The target is a DUF736 domain-containing protein from Alphaproteobacteria. Its binding site combines a surface of β-strands, bearing both charged and hydrophobic side chains, with nearby polar loops.

Target sequence: MAIIGTFTKNENGSGFSGSVKTLTLNVKARFVPTEGESERGPDYRIFAGAAVECGAAWKKIARETQREYLSVKLDDPTLLAPIYASLFEAEDGESFNLLWSRRNSD

Starting antibody Fv: VH: EVQLVESGGGLVQPGGSLKLSCAASGFTFSRYVMNWVRQAPGKGLEWVARIFKRSWDYDTYYADSVKDRFTISRDDSKNTAYLQMNNLKTEDTAVYYCARANTEKEFRIDYWGQGTLVTVSS VL: QTVVTQEPSLTVSPGGTVTLTCGSSTGAVDTDNNPNWVQQKPGQAPRGLIGSTSNRLSGTPARFSGSLLGGKAALTLSGVQPEDEAEYYCLLVHDIVFVFGGGTKLTVL

Predicted starting complex, target first:
């Protein structure tokens, strides 16, 4: 399990801003809230830089803790495969960590 | 010390409205999920509503019995949670408690207020 | 329509041991149901005792223990004291909804 990004909640309560950093990625990113009208649509769309949409996120509740988190998918033609991660609030109560782990069968 | 103090209860006719307040002190209010739980006279506890933290856009959840009539909210700058109750019915008569949920590691309802009585009667 | 079921009343002698149970109409209770136990003495506000199945909250005496037992949540009092006479509520989480049991009136005689 690795932290591949760090984010903060925007001051006006509309989404998150931060960065994604891996061996091949080092980009600023934003989580932008959607209208949320679709039952299966994402709760956030994810943009790299000013305007490149590169992913989506869905609100989830962790069963054992009842904490909210985001299930995150990042995808782009330059990626070999989609990146699946989770956005959790950090212990400092102010920042959010984008957590990635290697899946067993892939 | 952790304290939760409810206020705003009283006598109201069916169809009326009330707004309850829960003033919090002794902890960092903005880091906790807040709940309302009620207890009708001579009856058990019933969960009413839950409001999450600012980090998750203050998402709210309600018991079916109060959905669309009650609204939970919070003002972190005032360390206060609220319950707006509209279209009140006689079965809403109860002592209303606010309760703090700790979700840092494991889910716990760890502190309760003293309650405020709401009486809905003709 | 989930129903959480507790014994309506139980009696125990001072110094004795008693176990309260908490079952769910949806099936066996497990840690994903996050059992919480709440004490309420007559004329008083509720007080949290146990969270997350077995974790004692601050100020909960060691004679209170929480567990899972036979597909139910359980609260065991060992060495019961007269001041333990109270009503005890179980809270279970089903997805995002919180459901209280009807409460157990514990009489200490």
């Amino acid at each position: 399990m690795a932290i591949i990004g760090t984010f903060t909640k925007n001051e006006n309560g509309s989404g998150f801003s931060g960065s994604v950093k891996t061996l091949t990625l080092n980009v600023k990113a934003r989580f932008v809230p959607t209208e949320g009208e679709s039952e299966r649509g994402p709760d956030y769309r994810i943009f790299a830089g000013a305007a490149v949409e590169c992913g989506a996120a869905w609100k989830k509740i962790a069963r054992e803790t009842q904490r909210e988190y985001l299930s995150v998918k990042l995808d782009d033609p330059t990626l070999l495969a989609p990146i699946y991660a989770s956005l959790f609030e950090a212990e400092d109560g102010e920042s959010f960590n984008l957590l990635w782990s290697r899946r067993n069968s892939d | 010390e952790v304290q939760l103090v409810e206020s705003g209860g009283g006598l109201v006719q069916p169809g009326g409205s009330l707004k309850l307040s829960c003033a919090a002190s002794g902890f960092t209010f903005s880091r906790y999920v807040m709940n309302w739980v009620r207890q009708a006279p001579g009856k058990g506890l019933e969960w009413v509503a839950r409001i999450f933290k600012r980090s998750w856009d203050y998402d709210t959840y309600y018991a079916d019995s109060v959905k669309d009539r009650f609204t939970i909210s919070r003002d972190d700058s005032k360390n206060t949670a609220y319950l707006q109750m509209n279209n009140l019915k006689t079965e809403d008569t109860a002592v209303y408690y606010c309760a703090r949920a700790n979700t840092e590691k494991e889910f716990r309802i760890d502190y309760w207020g003293q309650g405020t009585l709401v009486t809905v009667s003709s | 329509q989930t129903v959480v079921t507790q014994e309506p009343s139980l009696t125990v002698s001072p110094g004795g041991t008693v176990t309260l149970t908490c079952g769910s109409s949806t099936g066996a209770v497990d840690t994903d149901n996050n059992p919480n136990w709440v004490q309420q003495k007559p004329g008083q506000a509720p007080r949290g005792l146990i969270g997350s199945t077995s974790n004692r909250l601050s100020g909960t005496p060691a004679r209170f223990s929480g567990s899972l037992l036979g597909g139910k949540a359980a609260l065991t009092l060992s060495g019961v004291q007269p001041e333990d006479e109270a009503e005890y509520y179980c809270l279970l989480v089903h997805d995002i909804v919180f459901v209280f049991g009807g409460g157990t009136k514990l009489t200490v005689l």

Every binding verdict here comes from evaluating predicted structures, so neither contacts nor outcomes are measured. The prefixes H: and L: mark the antibody's heavy and light chains, each numbered sequentially, and target residues have no prefix.

In the starting design, our initial running best, CDR-H2 lies against the strands, while CDR-H3, CDR-L1 and CDR-L3 meet the stretch from Arg63 to Gln66.

## A tyrosine in CDR-L1

What happens when L:N34Y replaces a small amide with an aromatic ring?

Result: Predicted binding is weaker. L:Asn34 hydrogen-bonds to the backbone of Arg63, whereas the variant has no reliable bound pose. Tyrosine can also donate a hydrogen bond, but is probably too long to make this one.

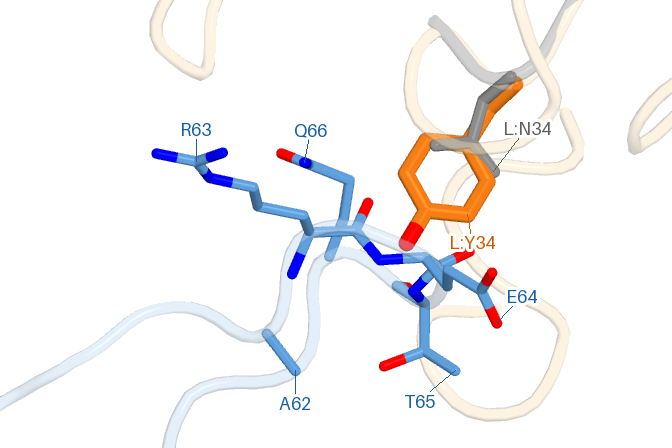
L:N34Y, overlaid on the earlier pose beside Ala62 to Gln66, with the old side chain gray, the new one orange and target residues blue. Here and below, any dashes link polar atoms that lie close in one sampled model; the discussion ignores those that don't recur across predictions.

## A longer acid in CDR-L3

Does the extra methylene of L:D95E matter?

Result: Predicted binding is essentially unchanged, and the starting design stays. Both residues hydrogen-bond to Gln66 through their own backbone, which likely explains why side-chain length counts for little.

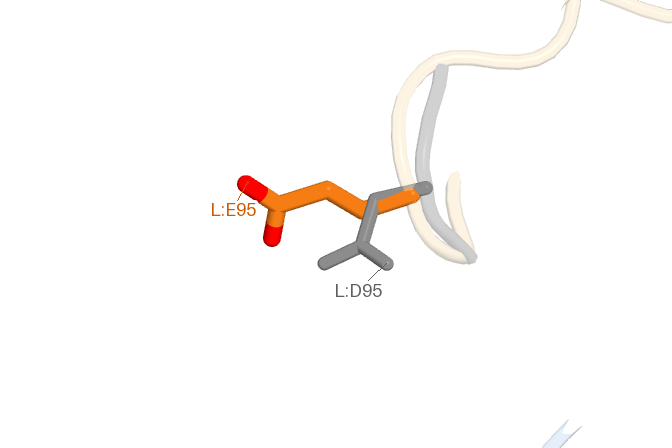
L:D95E, with no target residue near enough to be drawn.

## A glycine in CDR-L1

What comes of removing a side chain altogether, as L:D32G does?

Result: The variant comes out ahead in the prediction and becomes the running best. L:Asp32 rests against Arg63, but holds its negative charge near Glu64. Glycine removes that charge and forms a backbone hydrogen bond to Glu64.

Its neighbours join in: L:Asp30 gains a salt bridge to Arg63, and L:Thr31 a hydrogen bond to Glu64. Relieving the repulsion plausibly lets the loop settle, outweighing a lost hydrogen bond between H:Asp57 and Tyr44.

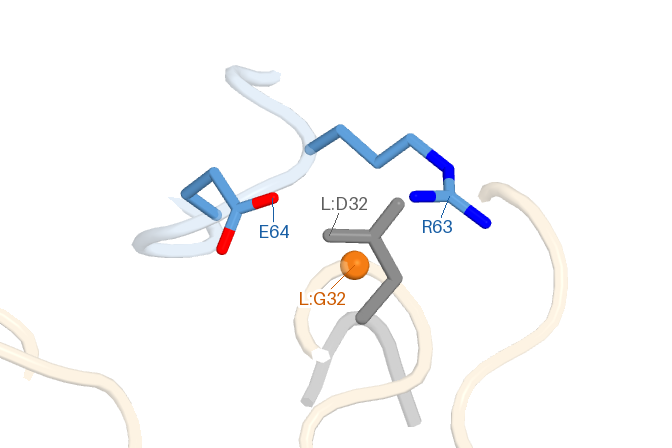
L:D32G beside Arg63 and Glu64.

## A methionine in CDR-H2

How does a flexible hydrophobic chain compare with a ring in H:F52M?

Result: This mutation is expected to reduce affinity. H:Phe52 lies against both Ile61 and Glu68, and methionine keeps only the Glu68 contact. The flat ring seems better shaped to span the pair.

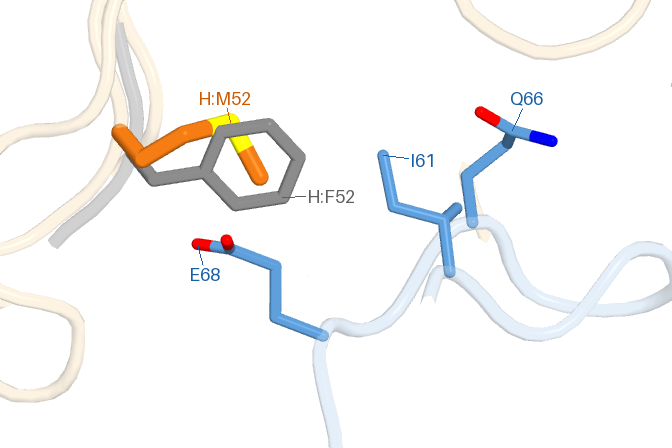
H:F52M with Ile61, Gln66 and Glu68.

## Charges on both chains

Suppose H:F52E puts an acid in CDR-H2 while L:D30R reverses a charge in CDR-L1. What follows?

Result: The variant is a far poorer predicted binder, and cannot be placed on the target with confidence. Glutamate would trade the ring's packing for a negative charge near Glu68, while arginine would face Arg63, the salt-bridge partner of L:Asp30. Either repulsion could be responsible.

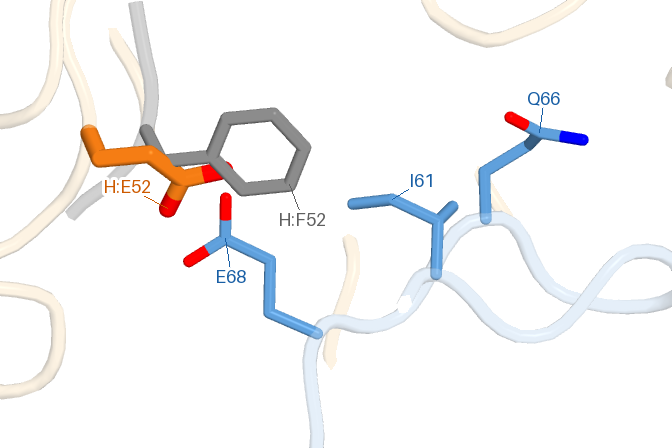
H:F52E near Ile61, Gln66 and Glu68.

## A histidine and an aspartate

Which way does the prediction move with H:K105H in CDR-H3 and L:N34D in CDR-L1?

Result: The pair comes out behind in the prediction. H:Lys105 only grazes Thr65, and histidine stays similarly peripheral, brushing Thr65 and Glu91. L:Asp34 gives up the hydrogen bond to the Arg63 backbone and sits against Glu64, while H:Thr103 loses contact with Gln66. Exchanging an amide for an acid beside Glu64 is a plausible cause, though neither mutation is tested alone.

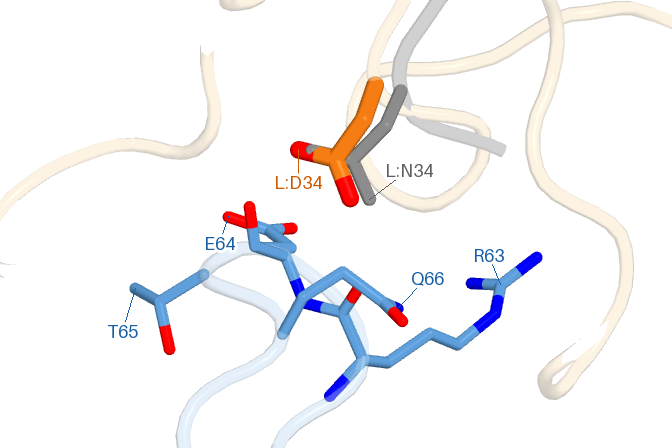
L:N34D alongside Arg63, Glu64, Thr65 and Gln66.

## A charge reversal in CDR-H2

What would you expect from H:D59R, which turns an acid into a long base?

Result: The predicted effect is strongly negative. H:Asp59 forms a salt bridge with Lys59 but also lies against the like-charged Glu68, so a positive residue might look attractive. Yet no convincing complex emerges with arginine. The pairing with Lys59 may matter more than the nearby acid, or arginine may simply not fit.

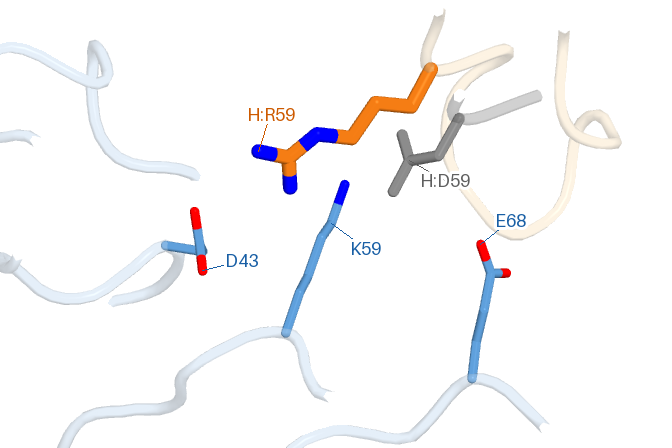
H:D59R among Asp43, Lys59 and Glu68.

## An amide in CDR-L3

How does the design respond when L:F98N swaps a ring for a small polar group?

Result: It is a poorer predicted binder. L:Phe98 makes only glancing contact with Gln66, and asparagine makes no consistent contact. Elsewhere, H:Phe52 loses Ile61 and H:Thr103 loses Gln66, although H:Trp56 gains Phe16. The ring may therefore support neighbouring loops from within the antibody.

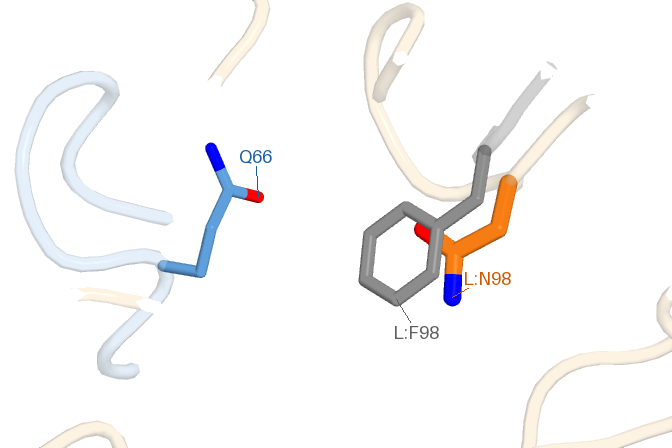
L:F98N near Gln66.

## A tryptophan in CDR-H2

What does a larger aromatic surface do in H:F52W?

Result: Predicted binding is much weaker. Phenylalanine's fit against Ile61 and Glu68 gives way to an uncertain pose, perhaps because the indole is too bulky. Taken with methionine, this suggests that the position depends on shape as well as hydrophobicity.

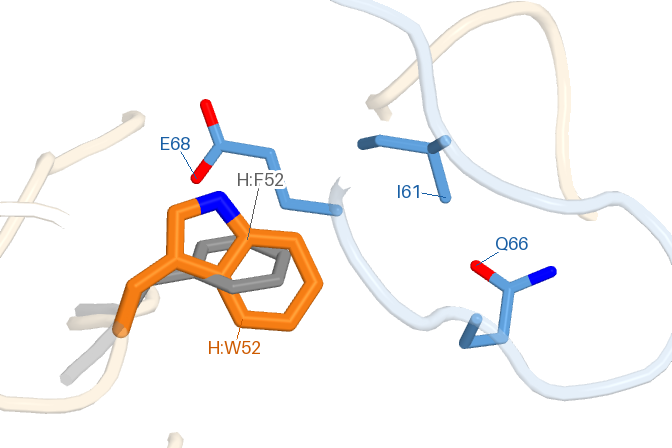
H:F52W beside Ile61, Gln66 and Glu68.

## A histidine in CDR-L3

L:V93H replaces a small branched side chain with a polar ring. How does it fare?

Result: The mutation is expected to reduce affinity. Histidine keeps valine's packing against Gln66 and even adds a hydrogen bond to it, but L:Asn34 loses its bond to the Arg63 backbone. The new interaction apparently fails to repay the disturbance next door.

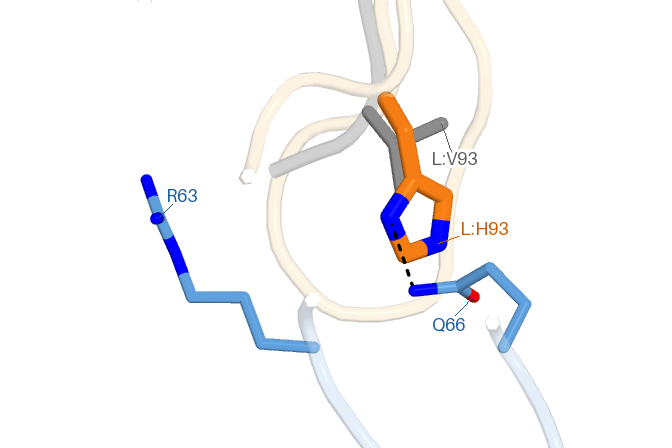
L:V93H with Arg63 and Gln66.

## A tyrosine in CDR-H2

What is the effect of exchanging an acid for an aromatic residue through H:D57Y?

Result: The variant comes out far behind in the prediction. In the running best, H:Asp57 forms a salt bridge with Lys9. Tyrosine removes the charge and adds bulk, and either change could explain why no dependable binding mode appears.

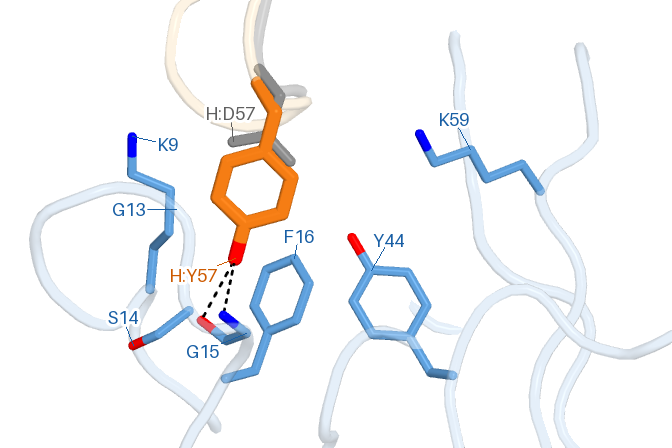
H:D57Y amid target residues including Lys9, Phe16, Tyr44 and Lys59.

## Larger residues in two loops

What if H:T103F enlarges a CDR-H3 residue while L:G32K adds a positive side chain to CDR-L1?

Result: Expected affinity falls sharply. Beforehand, H:Thr103 rests on Gln66 and the L:Gly32 backbone bonds to Glu64; afterwards, the pose is too uncertain to assign contacts. Lysine might pair with Glu64, but would also approach Arg63, and phenylalanine may crowd Gln66. Their effects cannot be separated here.

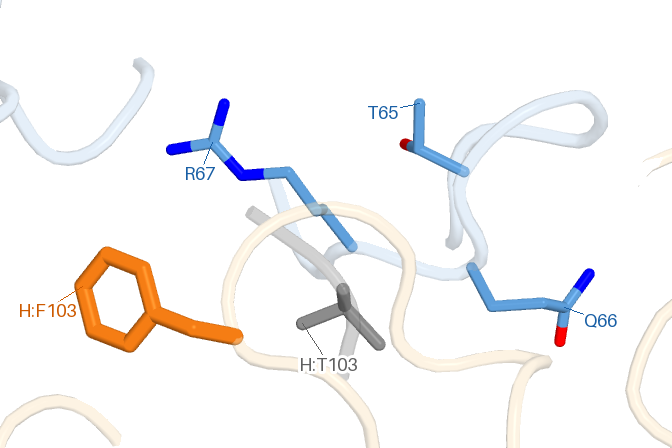
H:T103F, overlaid on the earlier pose, with Thr65, Gln66 and Arg67.

## A leucine and a tyrosine

Where do H:F107L in CDR-H3 and L:H94Y in CDR-L3 leave the design?

Result: It comes out about level in the prediction, so neither mutation is kept. Leucine retains the Gln66 contact of H:Phe107 but not the one with Thr65, while H:Glu104 gains a backbone hydrogen bond to Arg67. These changes may offset each other. Neither L:His94 nor L:Tyr94 engages the target consistently.

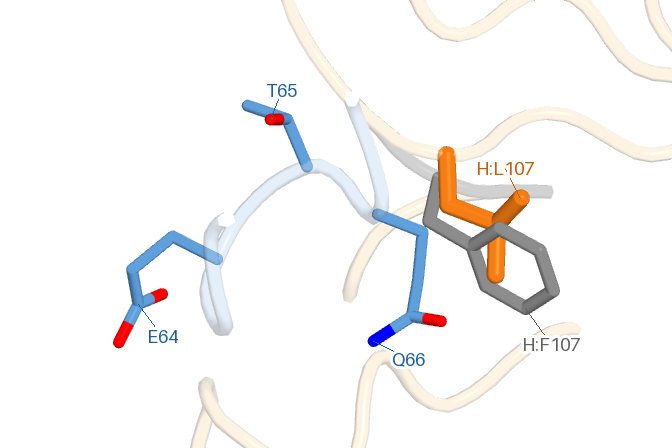
H:F107L near Glu64, Thr65 and Gln66.

## Paired mutations in CDR-L1

How does L:N34Y behave when accompanied by the conservative L:T31S?

Result: Predicted binding is far weaker. L:Thr31 and L:Asn34 hydrogen-bond to Glu64 and the Arg63 backbone respectively, whereas the variant finds no trustworthy pose. Serine keeps a hydroxyl, and tyrosine alone is already unfavorable in the starting design. That makes tyrosine the likelier cause, without clearing serine.

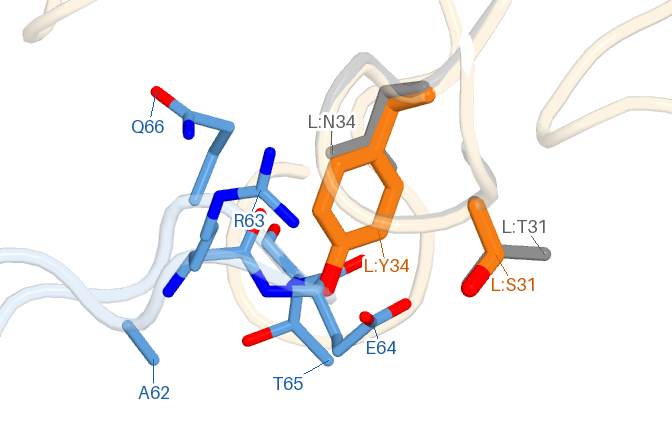
L:N34Y and L:T31S, overlaid on the earlier pose beside Ala62 to Gln66.

## A phenylalanine and an arginine

What happens when H:W56F shrinks a ring in CDR-H2 and H:E104R reverses a charge in CDR-H3?

Result: The pair is expected to enhance affinity greatly, and the variant becomes the running best. H:Phe56 keeps tryptophan's contacts with Glu68, Tyr69, Leu70 and Phe96, and adds packing against Phe16 and a backbone hydrogen bond to Lys59. The smaller ring may sit more snugly in this largely hydrophobic patch.

Where H:Glu104 only skims Arg67, H:Arg104 makes a backbone hydrogen bond to it. Glutamate makes such a bond in the H:F107L and L:H94Y variant, so the bond does not require arginine. Elsewhere, H:Arg54 comes to rest against Lys9, and L:Ile96 leaves Ile61. Neither mutation can claim the gain alone.

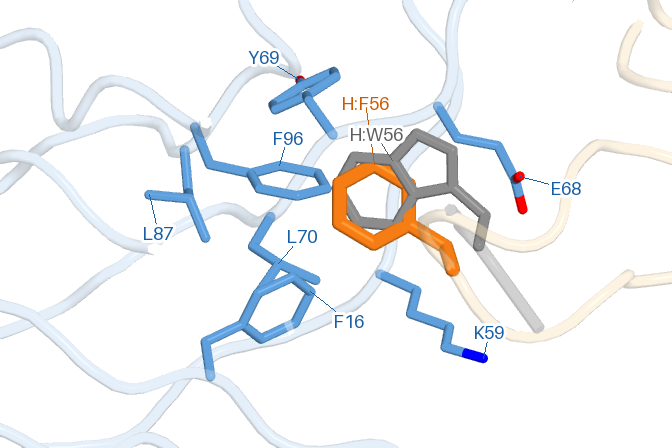
H:W56F with Phe16, Lys59, Glu68, Tyr69, Leu70, Leu87 and Phe96.

## What the target wants

The best design overall carries L:D32G, H:W56F and H:E104R, and is a far better predicted binder than the start.

Final sequence: VH: EVQLVESGGGLVQPGGSLKLSCAASGFTFSRYVMNWVRQAPGKGLEWVARIFKRSFDYDTYYADSVKDRFTISRDDSKNTAYLQMNNLKTEDTAVYYCARANTRKEFRIDYWGQGTLVTVSS VL: QTVVTQEPSLTVSPGGTVTLTCGSSTGAVDTGNNPNWVQQKPGQAPRGLIGSTSNRLSGTPARFSGSLLGGKAALTLSGVQPEDEAEYYCLLVHDIVFVFGGGTKLTVL

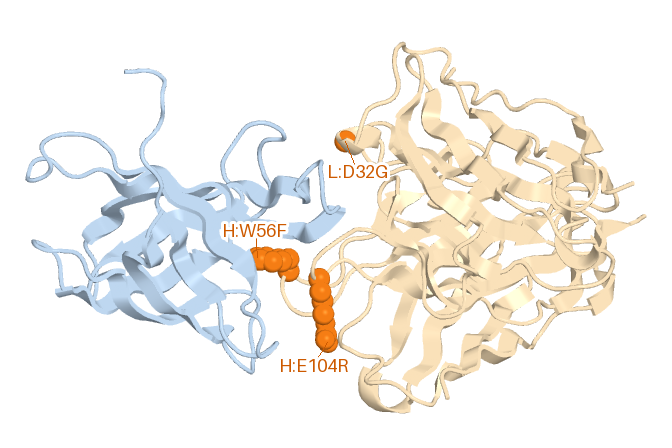
The final complex, with the target pale blue, the antibody pale orange and side chains that differ from the start as orange spheres.

On the strands, the predictions favor medium-sized aromatic rings: H:Phe52 across Ile61 and Glu68 and, in combination with H:Arg104, H:Phe56 against Phe16, Leu70 and Phe96. Complementary charges surround them, with H:Asp57 paired to Lys9, H:Asp59 to Lys59 and the unvaried H:Lys53 to Glu89.

At Arg63 and Glu64, they favor compact residues: an acid at L:Asp30, hydrogen-bonding groups at L:Thr31 and L:Asn34, and L:Gly32 in place of an acid. Gln66 is held by a hydrogen bond from H:Arg50 and by packing from H:Thr103, H:Phe107 and L:Val93, with L:Phe98 possibly supporting the loops.

The predictions argue against replacing H:Phe52 or the salt-bridging acids of CDR-H2, placing negative charge beside Glu64, and enlarging L:Asn34 or L:Val93. They favor side chains that fit their own spot while leaving their neighbours' hydrogen bonds to Arg63 and Glu64 intact.